# Designing a minibinder against a Chloroflexota riboflavin biosynthesis intermediates N-glycosidase

The chemical problem at this site is that greasy and charged side chains sit close together, spread over loops and helices. A binder has to cover the hydrophobic patches without stranding nearby polar groups away from water. The target is the riboflavin biosynthesis intermediates N-glycosidase of a Chloroflexota bacterium, possibly just one domain of it. All structures and effects here come from computation, not from experiment.

Target sequence: MARRDRVTLNIASYSDDPRARLLSAFAHTPFVLRCGEREIRCESVEGFWQGLKFPEDSAERERIFGLWGLDAKRAGASAPSSEAIDFCGERVARGGPAHHALAERATRAKLGQNEEVRRALIETVGLTLTHELVDESGAPVPDSRTLPAAVFCAIWTKLRDEISSQGARDDTSRLA

Starting binder: SEERLLRAIKYFLEKRYGDKLSEEEIEYIAEAYKNGDKEKIKELVKSKGLEEQTQIFLIFANFMEFILGDND

Predicted starting complex, target first:
Amino acid sequence: MARRDRVTLNIASYSDDPRARLLSAFAHTPFVLRCGEREIRCESVEGFWQGLKFPEDSAERERIFGLWGLDAKRAGASAPSSEAIDFCGERVARGGPAHHALAERATRAKLGQNEEVRRALIETVGLTLTHELVDESGAPVPDSRTLPAAVFCAIWTKLRDEISSQGARDDTSRLA
Amino acid sequence: SEERLLRAIKYFLEKRYGDKLSEEEIEYIAEAYKNGDKEKIKELVKSKGLEEQTQIFLIFANFMEFILGDND
Repeated sequence: MARRDRVTLNIASYSDDPRARLLSAFAHTPFVLRCGEREIRCESVEGFWQGLKFPEDSAERERIFGLWGLDAKRAGASAPSSEAIDFCGERVARGGPAHHALAERATRAKLGQNEEVRRALIETVGLTLTHELVDESGAPVPDSRTLPAAVFCAIWTKLRDEISSQGARDDTSRLA
Repeated sequence: SEERLLRAIKYFLEKRYGDKLSEEEIEYIAEAYKNGDKEKIKELVKSKGLEEQTQIFLIFANFMEFILGDND
């Protein structure tokens, strides 16, 4: 096996690599976000992302926040055609930088609240993260309009850099 | 669209698991998936120790079904 064959890791829910499956937004990785005193419970990043398409405080949003995998993605298909997302009393443009910041916030919570995700991410150090899905012919599926693969992977790469630096400092300064 | 889905399923199974599944077993899995009989799939793969591979396959197949049903 050539060394070059291990320079990338493609994040996909149907990857043979369990680390790639855990980093997928589809993964069942529960986390909590806070809006002031209120706790927002999600079962996956995908559930969060799709649920955001529905009005804040709606039963539909809450239900979808509790989904993962394809169930979460399918639930988002019935969302209103709004160009805005409301979260924590703030309205942001769908697909804009503030909307992407919500994806990063959710991904950070997923990472911080699921140890297996942290271990998987650390094991990807040195690899370029991609998120390329293919159709039935092996051709690339069109990129997401609201959360492009490049943004999704940049979030993970940023977080990986943060925890790799933290882990090194913690190991050096704390021997118990 | 059903024909496209079944071709994608068989291609995936052969490409990824062709060293573990015969062509007859691939056809059996594809037919069972078409008929919604996931229990037949689970029984076959349990006998071969391919439970994880089956979960991955089902995720792939469901995703293909979604993109093909969403008018590709």

The 72-residue binder faces the target with helices 1 and 4. Every mutation is in the binder, and each candidate is compared with the parent sequence, meaning the best design up to that point.

## Around target Tyr14 and Asp16

The first candidate is Phe60Tyr, on helix 4, where the phenylalanine rests against target Tyr14. Predicted binding is essentially unchanged. Tyrosine keeps the same contact, and its hydroxyl appears to add nothing in this setting, so the parent sequence stays as it is.

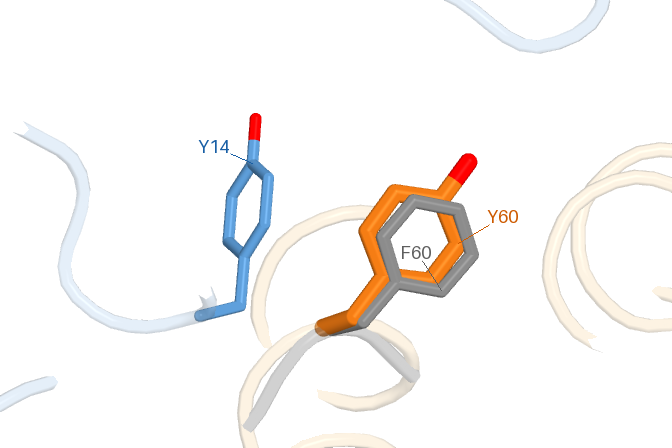
Phe60Tyr beside target Tyr14, with the old side chain in gray, the new one in orange and the target in blue. In every panel, a dashed line is a polar contact in that particular model; only those that persist from model to model count as bonds in the text.

Tyr17His/Glu52Pro changes a helix 1 residue that grazes target Asp16 and a helix 4 residue that forms a salt bridge with target Arg21. The pair is predicted to diminish binding, and no reliable pose emerges. Proline cannot keep the salt bridge and may distort the helix, though the histidine could share the blame.

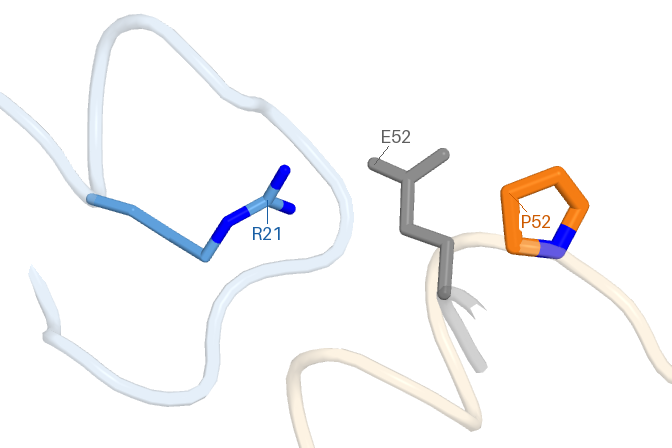
Glu52Pro with target Arg21.

Arg16Trp replaces a helix 1 arginine that lies along target Asp16, pairs with its charge and hydrogen bonds to the backbone of target Tyr14. This is predicted to diminish binding. The complex cannot be modelled with confidence, plausibly because a neutral, bulky indole cannot reproduce that polar network.

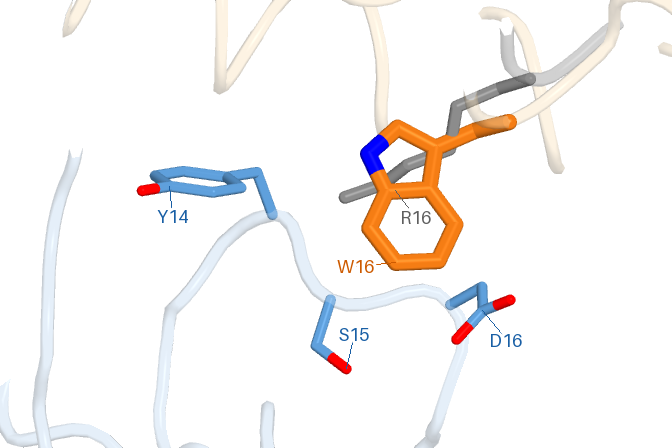
Arg16Trp near target Tyr14, Ser15 and Asp16.

In Ile59Glu/Phe60Tyr, the outgoing helix 4 residues touch target Ser13 and Tyr14, respectively. Together the mutations are predicted to boost binding, and both enter the parent sequence. Glu59 hydrogen bonds to Ser13 and lies against both target residues, Tyr60 stays on Tyr14, and binder Ile67 gains contact with target Val141. Since Phe60Tyr alone was neutral, the glutamate probably matters, by itself or with the tyrosine: it gives the serine hydroxyl a partner that isoleucine could not.

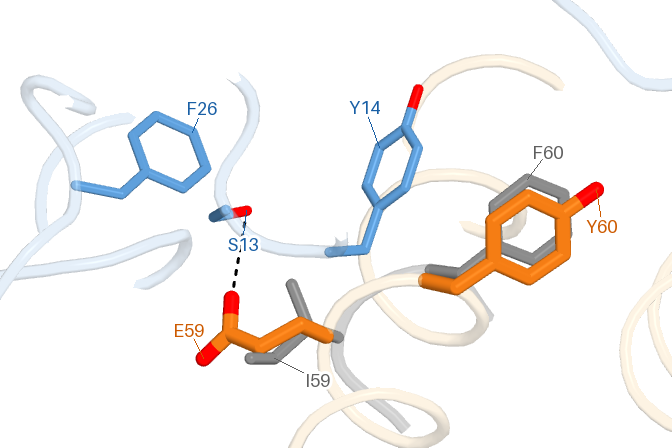
Ile59Glu/Phe60Tyr with target Ser13, Tyr14 and Phe26.

## Target Glu136 and the face of binder helix 4

Arg4Gln removes a salt bridge between helix 1 and target Glu136. Binding is predicted to diminish, with no dependable placement of the binder. Glutamine is polar but uncharged, so the missing attraction is the likely cause.

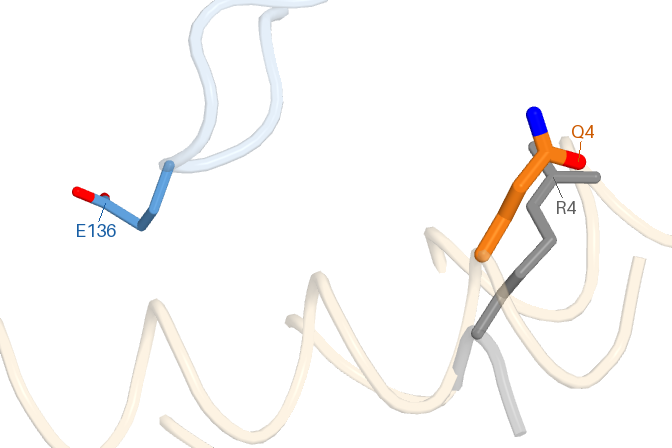
Arg4Gln with target Glu136.

Phe66Asn alters the helix 4 ring that lies across target Leu70, Lys73 and Arg74. The change is predicted to diminish binding sharply and leaves the pose uncertain. Lysine and arginine have long hydrocarbon stems which, together with leucine, can make a bed for an aromatic ring. Asparagine is probably too small and polar to cover it.

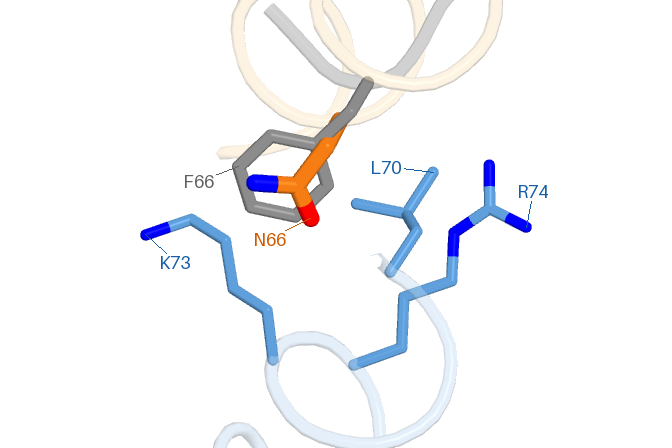
Phe66Asn beside target Leu70, Lys73 and Arg74.

One turn back, Phe63Leu trims a side chain touching target Tyr14 and Leu133. It is predicted to boost binding and is carried forward. The binder shifts, and Leu63 meets target Tyr14, Phe26 and Lys73. Binder Tyr11 gains contact with target Glu136, while Ile56, Met64 and Ile67 lose theirs with target Arg21, Glu136 and Asp135, respectively. The smaller, branched side chain may let the helix settle more comfortably.

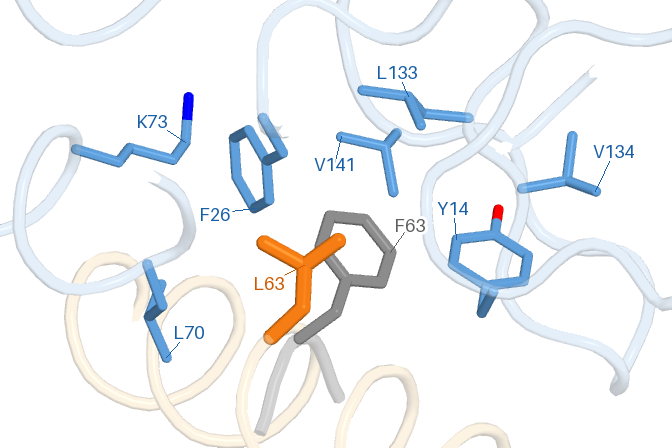
Phe63Leu among target Tyr14, Phe26, Leu70, Lys73, Leu133, Val134 and Val141.

Glu59Asp/Tyr60Glu/Ile67Trp changes the hydrogen bond partner of target Ser13, a ring on target Tyr14 and a residue that brushes target Val141. A large drop in binding is predicted, and the model finds no convincing pose. Shorter reach at 59, a charge replacing the ring at 60 and extra bulk at 67 are all plausible causes that cannot be separated here.

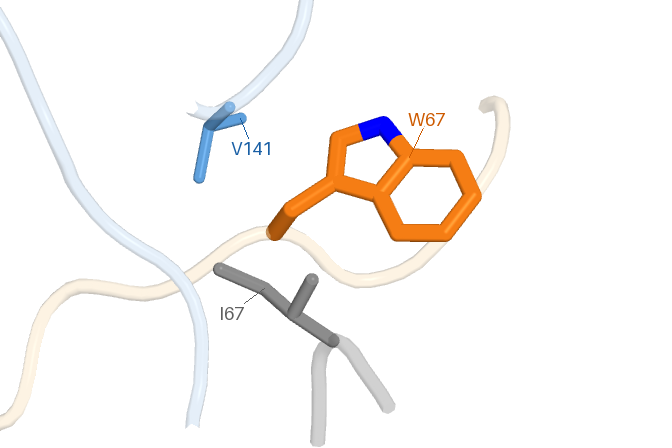
Ile67Trp, one of this candidate's mutations, with target Val141.

Phe12Tyr/Asn62Lys involves two peripheral residues: Phe12 on helix 1 skims target Tyr14, and Asn62 on helix 4 skims target Leu70 and Arg74. The combination is predicted to diminish binding greatly. Both replacements remain peripheral, and binder Tyr11 loses contact with target Glu136. Lysine might be repelled by Arg74, but the contacts do little to explain so large an effect.

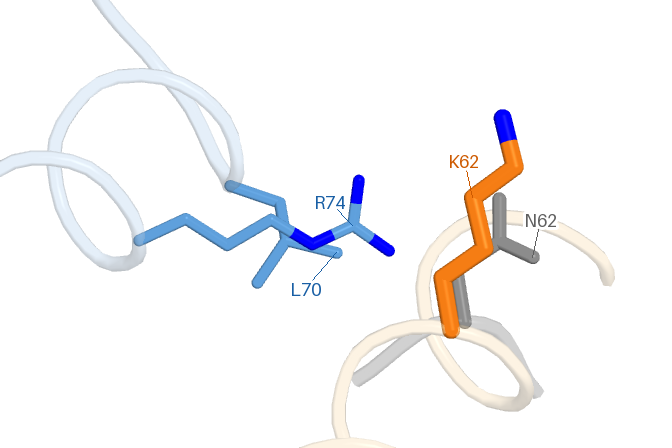
Asn62Lys near target Leu70 and Arg74.

Met64Thr changes a helix 4 residue that now only grazes target Asp135. Predicted binding is much diminished, and the pose becomes unreliable. That faint contact hardly accounts for it. Threonine is shorter, branches close to the backbone and suits helices less well, so it may disturb the binder's own structure.

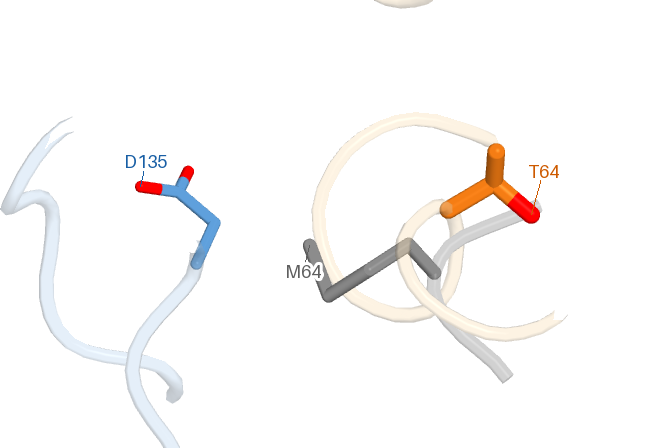
Met64Thr near target Asp135, with the variant laid onto the earlier design's pose.

## The binder's periphery and the target loop from Leu133 to Asp143

Glu2Ile/Glu25Asp/Asp70Asn affects helices 1, 2 and 4, at positions with no consistent target contact. The set is predicted to boost binding and joins the parent sequence. The new residues make no steady contact either, so the interface offers no direct explanation. Shedding negative charge could help near the target's acidic loops, but no single mutation can be credited.

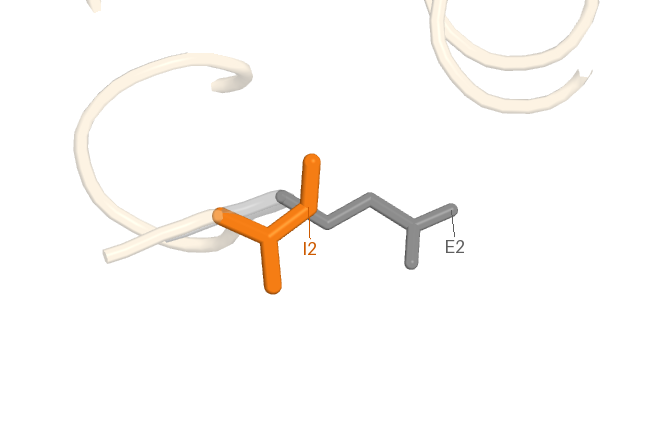
Glu2Ile, with no target residue close enough to be drawn.

In Arg7Gln/Ala8Met/Ile67Phe, both outgoing helix 1 residues touch target Glu136, Arg7 with a salt bridge, while Ile67 lightly meets target Lys73 and Leu133. This candidate is predicted to diminish binding severely. Phe67 fits against target Lys73, Leu133 and Val141, but Gln7 and Met8 have no steady partner. Binder Arg4 also loses its salt bridge to Glu136, and Tyr11 leaves target Gly138. The loosened grip of helix 1 seems to outweigh anything the new ring offers.

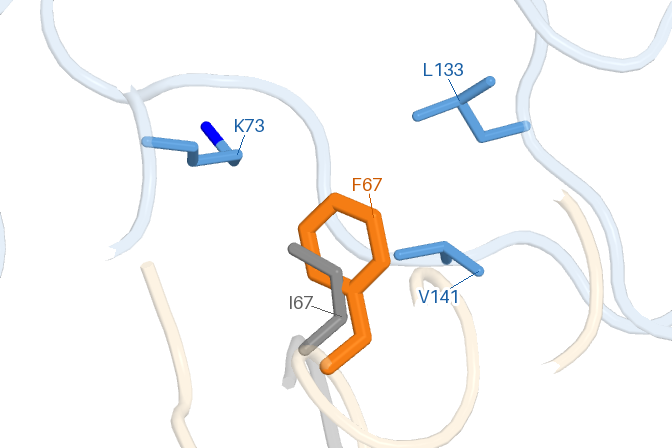
Ile67Phe with target Lys73, Leu133 and Val141.

Tyr60Phe takes the hydroxyl off a ring that, in the current parent sequence, contacts target Tyr14 and Leu133 and hydrogen bonds to the backbone of target Val134. The reversion is predicted to diminish binding. Phe60 keeps only Tyr14, while binder Ala8 and Met64 lose contact with target Glu136 and Leu133, respectively. The hydroxyl made no difference in the starting design, so its value probably depends on a pose that brings Val134 within reach.

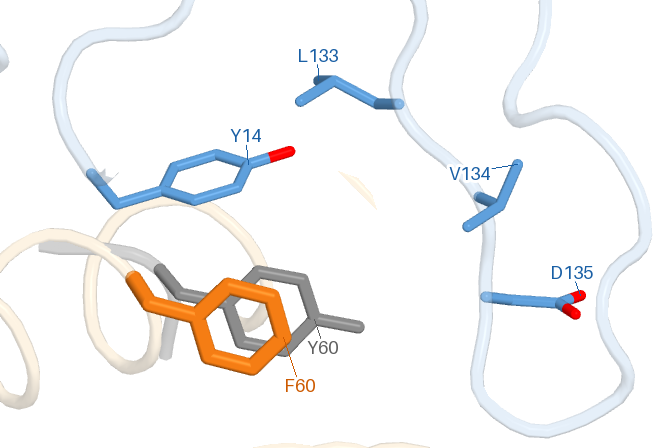
Tyr60Phe with target Tyr14, Leu133, Val134 and Asp135.

Ala8Ser/Lys38Val combines a helix 1 position touching target Glu136 with a helix 3 position that has no regular target partner. The model predicts a boost in binding, and this becomes the parent sequence. Ser8 nestles against target Asp135 and Glu136 and hydrogen bonds to the latter's backbone, while Val38 stays out of contact. Binder Met64 and Ile67 pick up target Asp135 and Asp143, respectively, though Arg4 lies less closely on Glu136. The new hydrogen bond is an appealing explanation, but this pair alone cannot establish it.

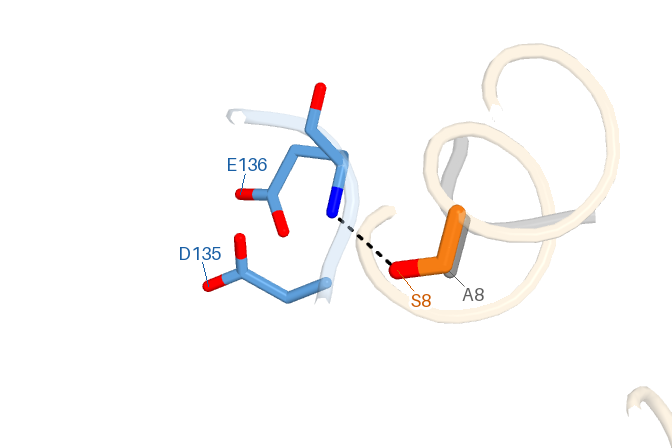
Ala8Ser beside target Asp135 and Glu136.

## The charged flanks at target Asp16, Arg74 and Glu136

Arg16Lys/Phe66Glu changes the arginine that holds target Asp16 and the Tyr14 backbone, along with the ring covering target Leu70, Lys73, Arg74 and Ala77. Binding is predicted to diminish steeply. Lys16 keeps the salt bridge but lacks the backbone hydrogen bond. Glu66 touches Leu70 and forms a salt bridge with Arg74, yet gives up Lys73 and Ala77. Binder Phe12, Ile56 and Asn62 gain contacts, but charge pairing apparently cannot make up for what the guanidinium and the ring supplied together.

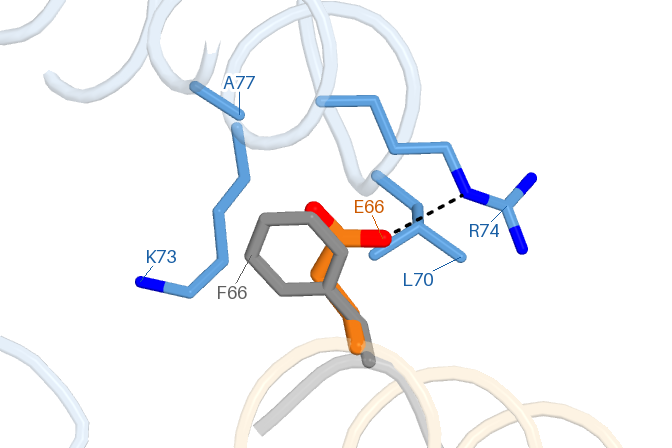
Phe66Glu with target Leu70, Lys73, Arg74 and Ala77.

Ser8Ala, with Val38 retained, removes the hydroxyl that sits by target Asp135 and bonds to the Glu136 backbone. It is predicted to diminish binding. Alanine makes only glancing contact with those residues, binder Tyr17 loses a hydrogen bond to target Asp16, and Ile67 leaves target Asp143. This isolates the serine and supports the idea that its hydrogen bond helps seat helix 1.

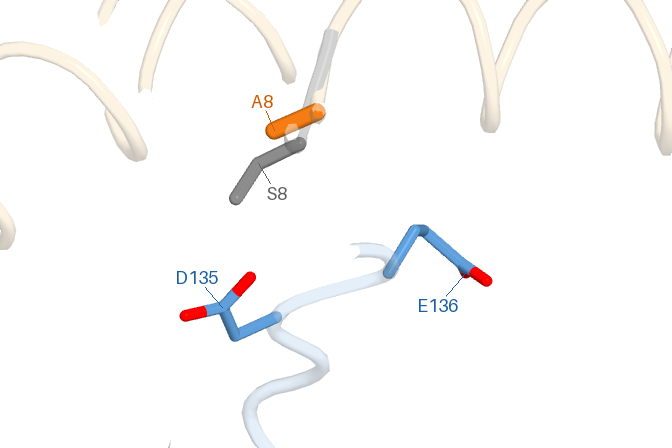
Ser8Ala beside target Asp135 and Glu136.

Gln53Lys/Asn62Asp changes two helix 4 residues with marginal contacts, Gln53 to target Asp16 and Asn62 to target Leu70 and Arg74. The prediction is greatly diminished binding. Lys53 finds no stable partner, while Asp62 touches Leu70 and forms a salt bridge with Arg74. The binder shifts, losing the hydrogen bonds from Ser8 and Tyr60 to the target backbone, as well as the Met64 contact with target Asp135. The new ion pair may come at the price of a better seating.

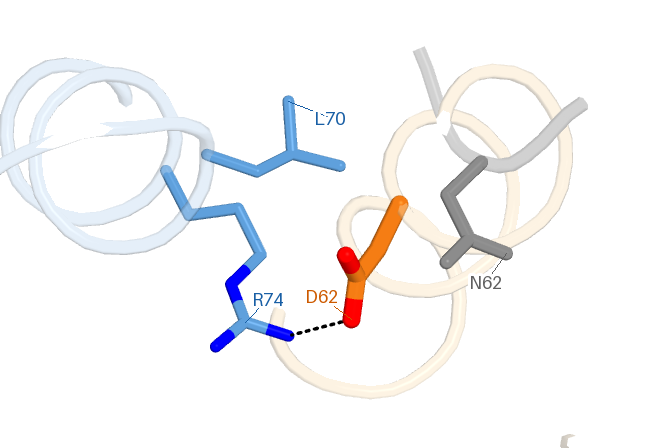
Asn62Asp near target Leu70 and Arg74.

Ser8Ala/Asn62Asp pairs removal of the hydrogen bond to the target Glu136 backbone with a change at the fringe of target Leu70 and Arg74. This is predicted to diminish binding heavily, and no trustworthy pose results. Ser8Ala alone cost less, which suggests that Asp62 adds a penalty of its own.

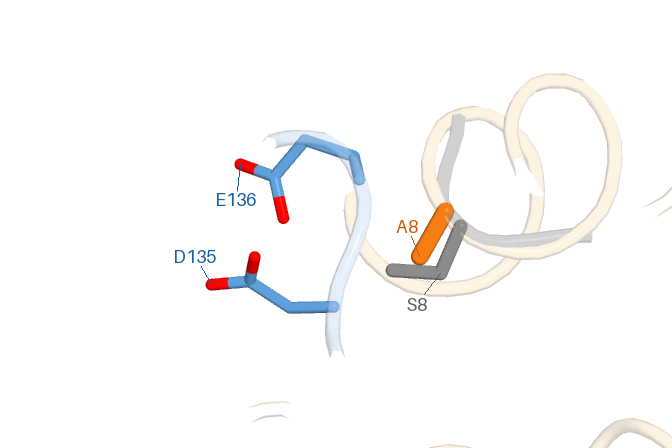
Ser8Ala near target Asp135 and Glu136, with the variant laid onto the earlier design's pose.

## What this target wants from a binder

The best design carries Glu2Ile/Ala8Ser/Glu25Asp/Lys38Val/Ile59Glu/Phe60Tyr/Phe63Leu/Asp70Asn. Its interface is modelled with confidence, and it is predicted to bind far better than the starting binder.

Final sequence: SIERLLRSIKYFLEKRYGDKLSEEDIEYIAEAYKNGDVEKIKELVKSKGLEEQTQIFLEYANLMEFILGNND

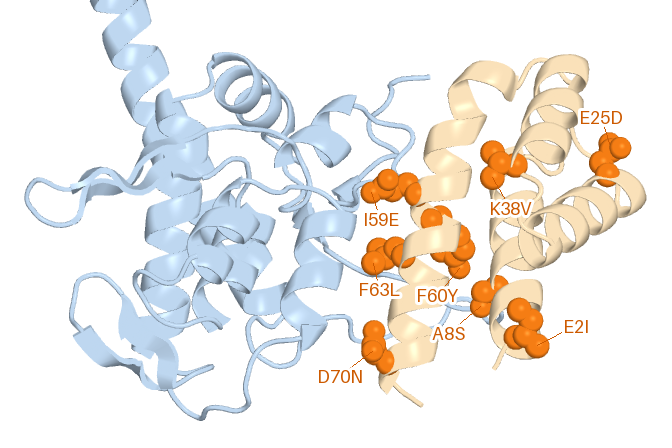
The whole final complex, with the target in pale blue, the binder in pale orange and side chains that differ from the start as orange spheres.

On binder helix 1, the predictions favor positive charge facing the target's acidic loops: Arg4 at Asp135 and Glu136, Arg7 at Glu136, and Arg16 at Asp16, where it also bonds to the Tyr14 backbone. Binder position 8 suits a small hydrogen bond donor, serine, directed at the target's Glu136 backbone.

On helix 4, they favor a hydrophobic face with well-placed polar groups. Binder Leu63 is preferred to phenylalanine beside target Tyr14 and Phe26, Phe66 covers the target patch from Leu70 to Ala77, and Met64 lies against target Leu133 and Asp135. Binder Glu59 and Tyr60 supply hydrogen bonds to target Ser13 and the Val134 backbone.

The predictions argue against replacing the binder's interface arginines, making position 66 polar or putting threonine at 64. Either charge at 62 and larger rings at 67 also merit caution, although these appear only in combinations. Above all, they do not favor gaining a salt bridge to target Arg74 at the expense of hydrophobic cover or hydrogen bonds to the target backbone.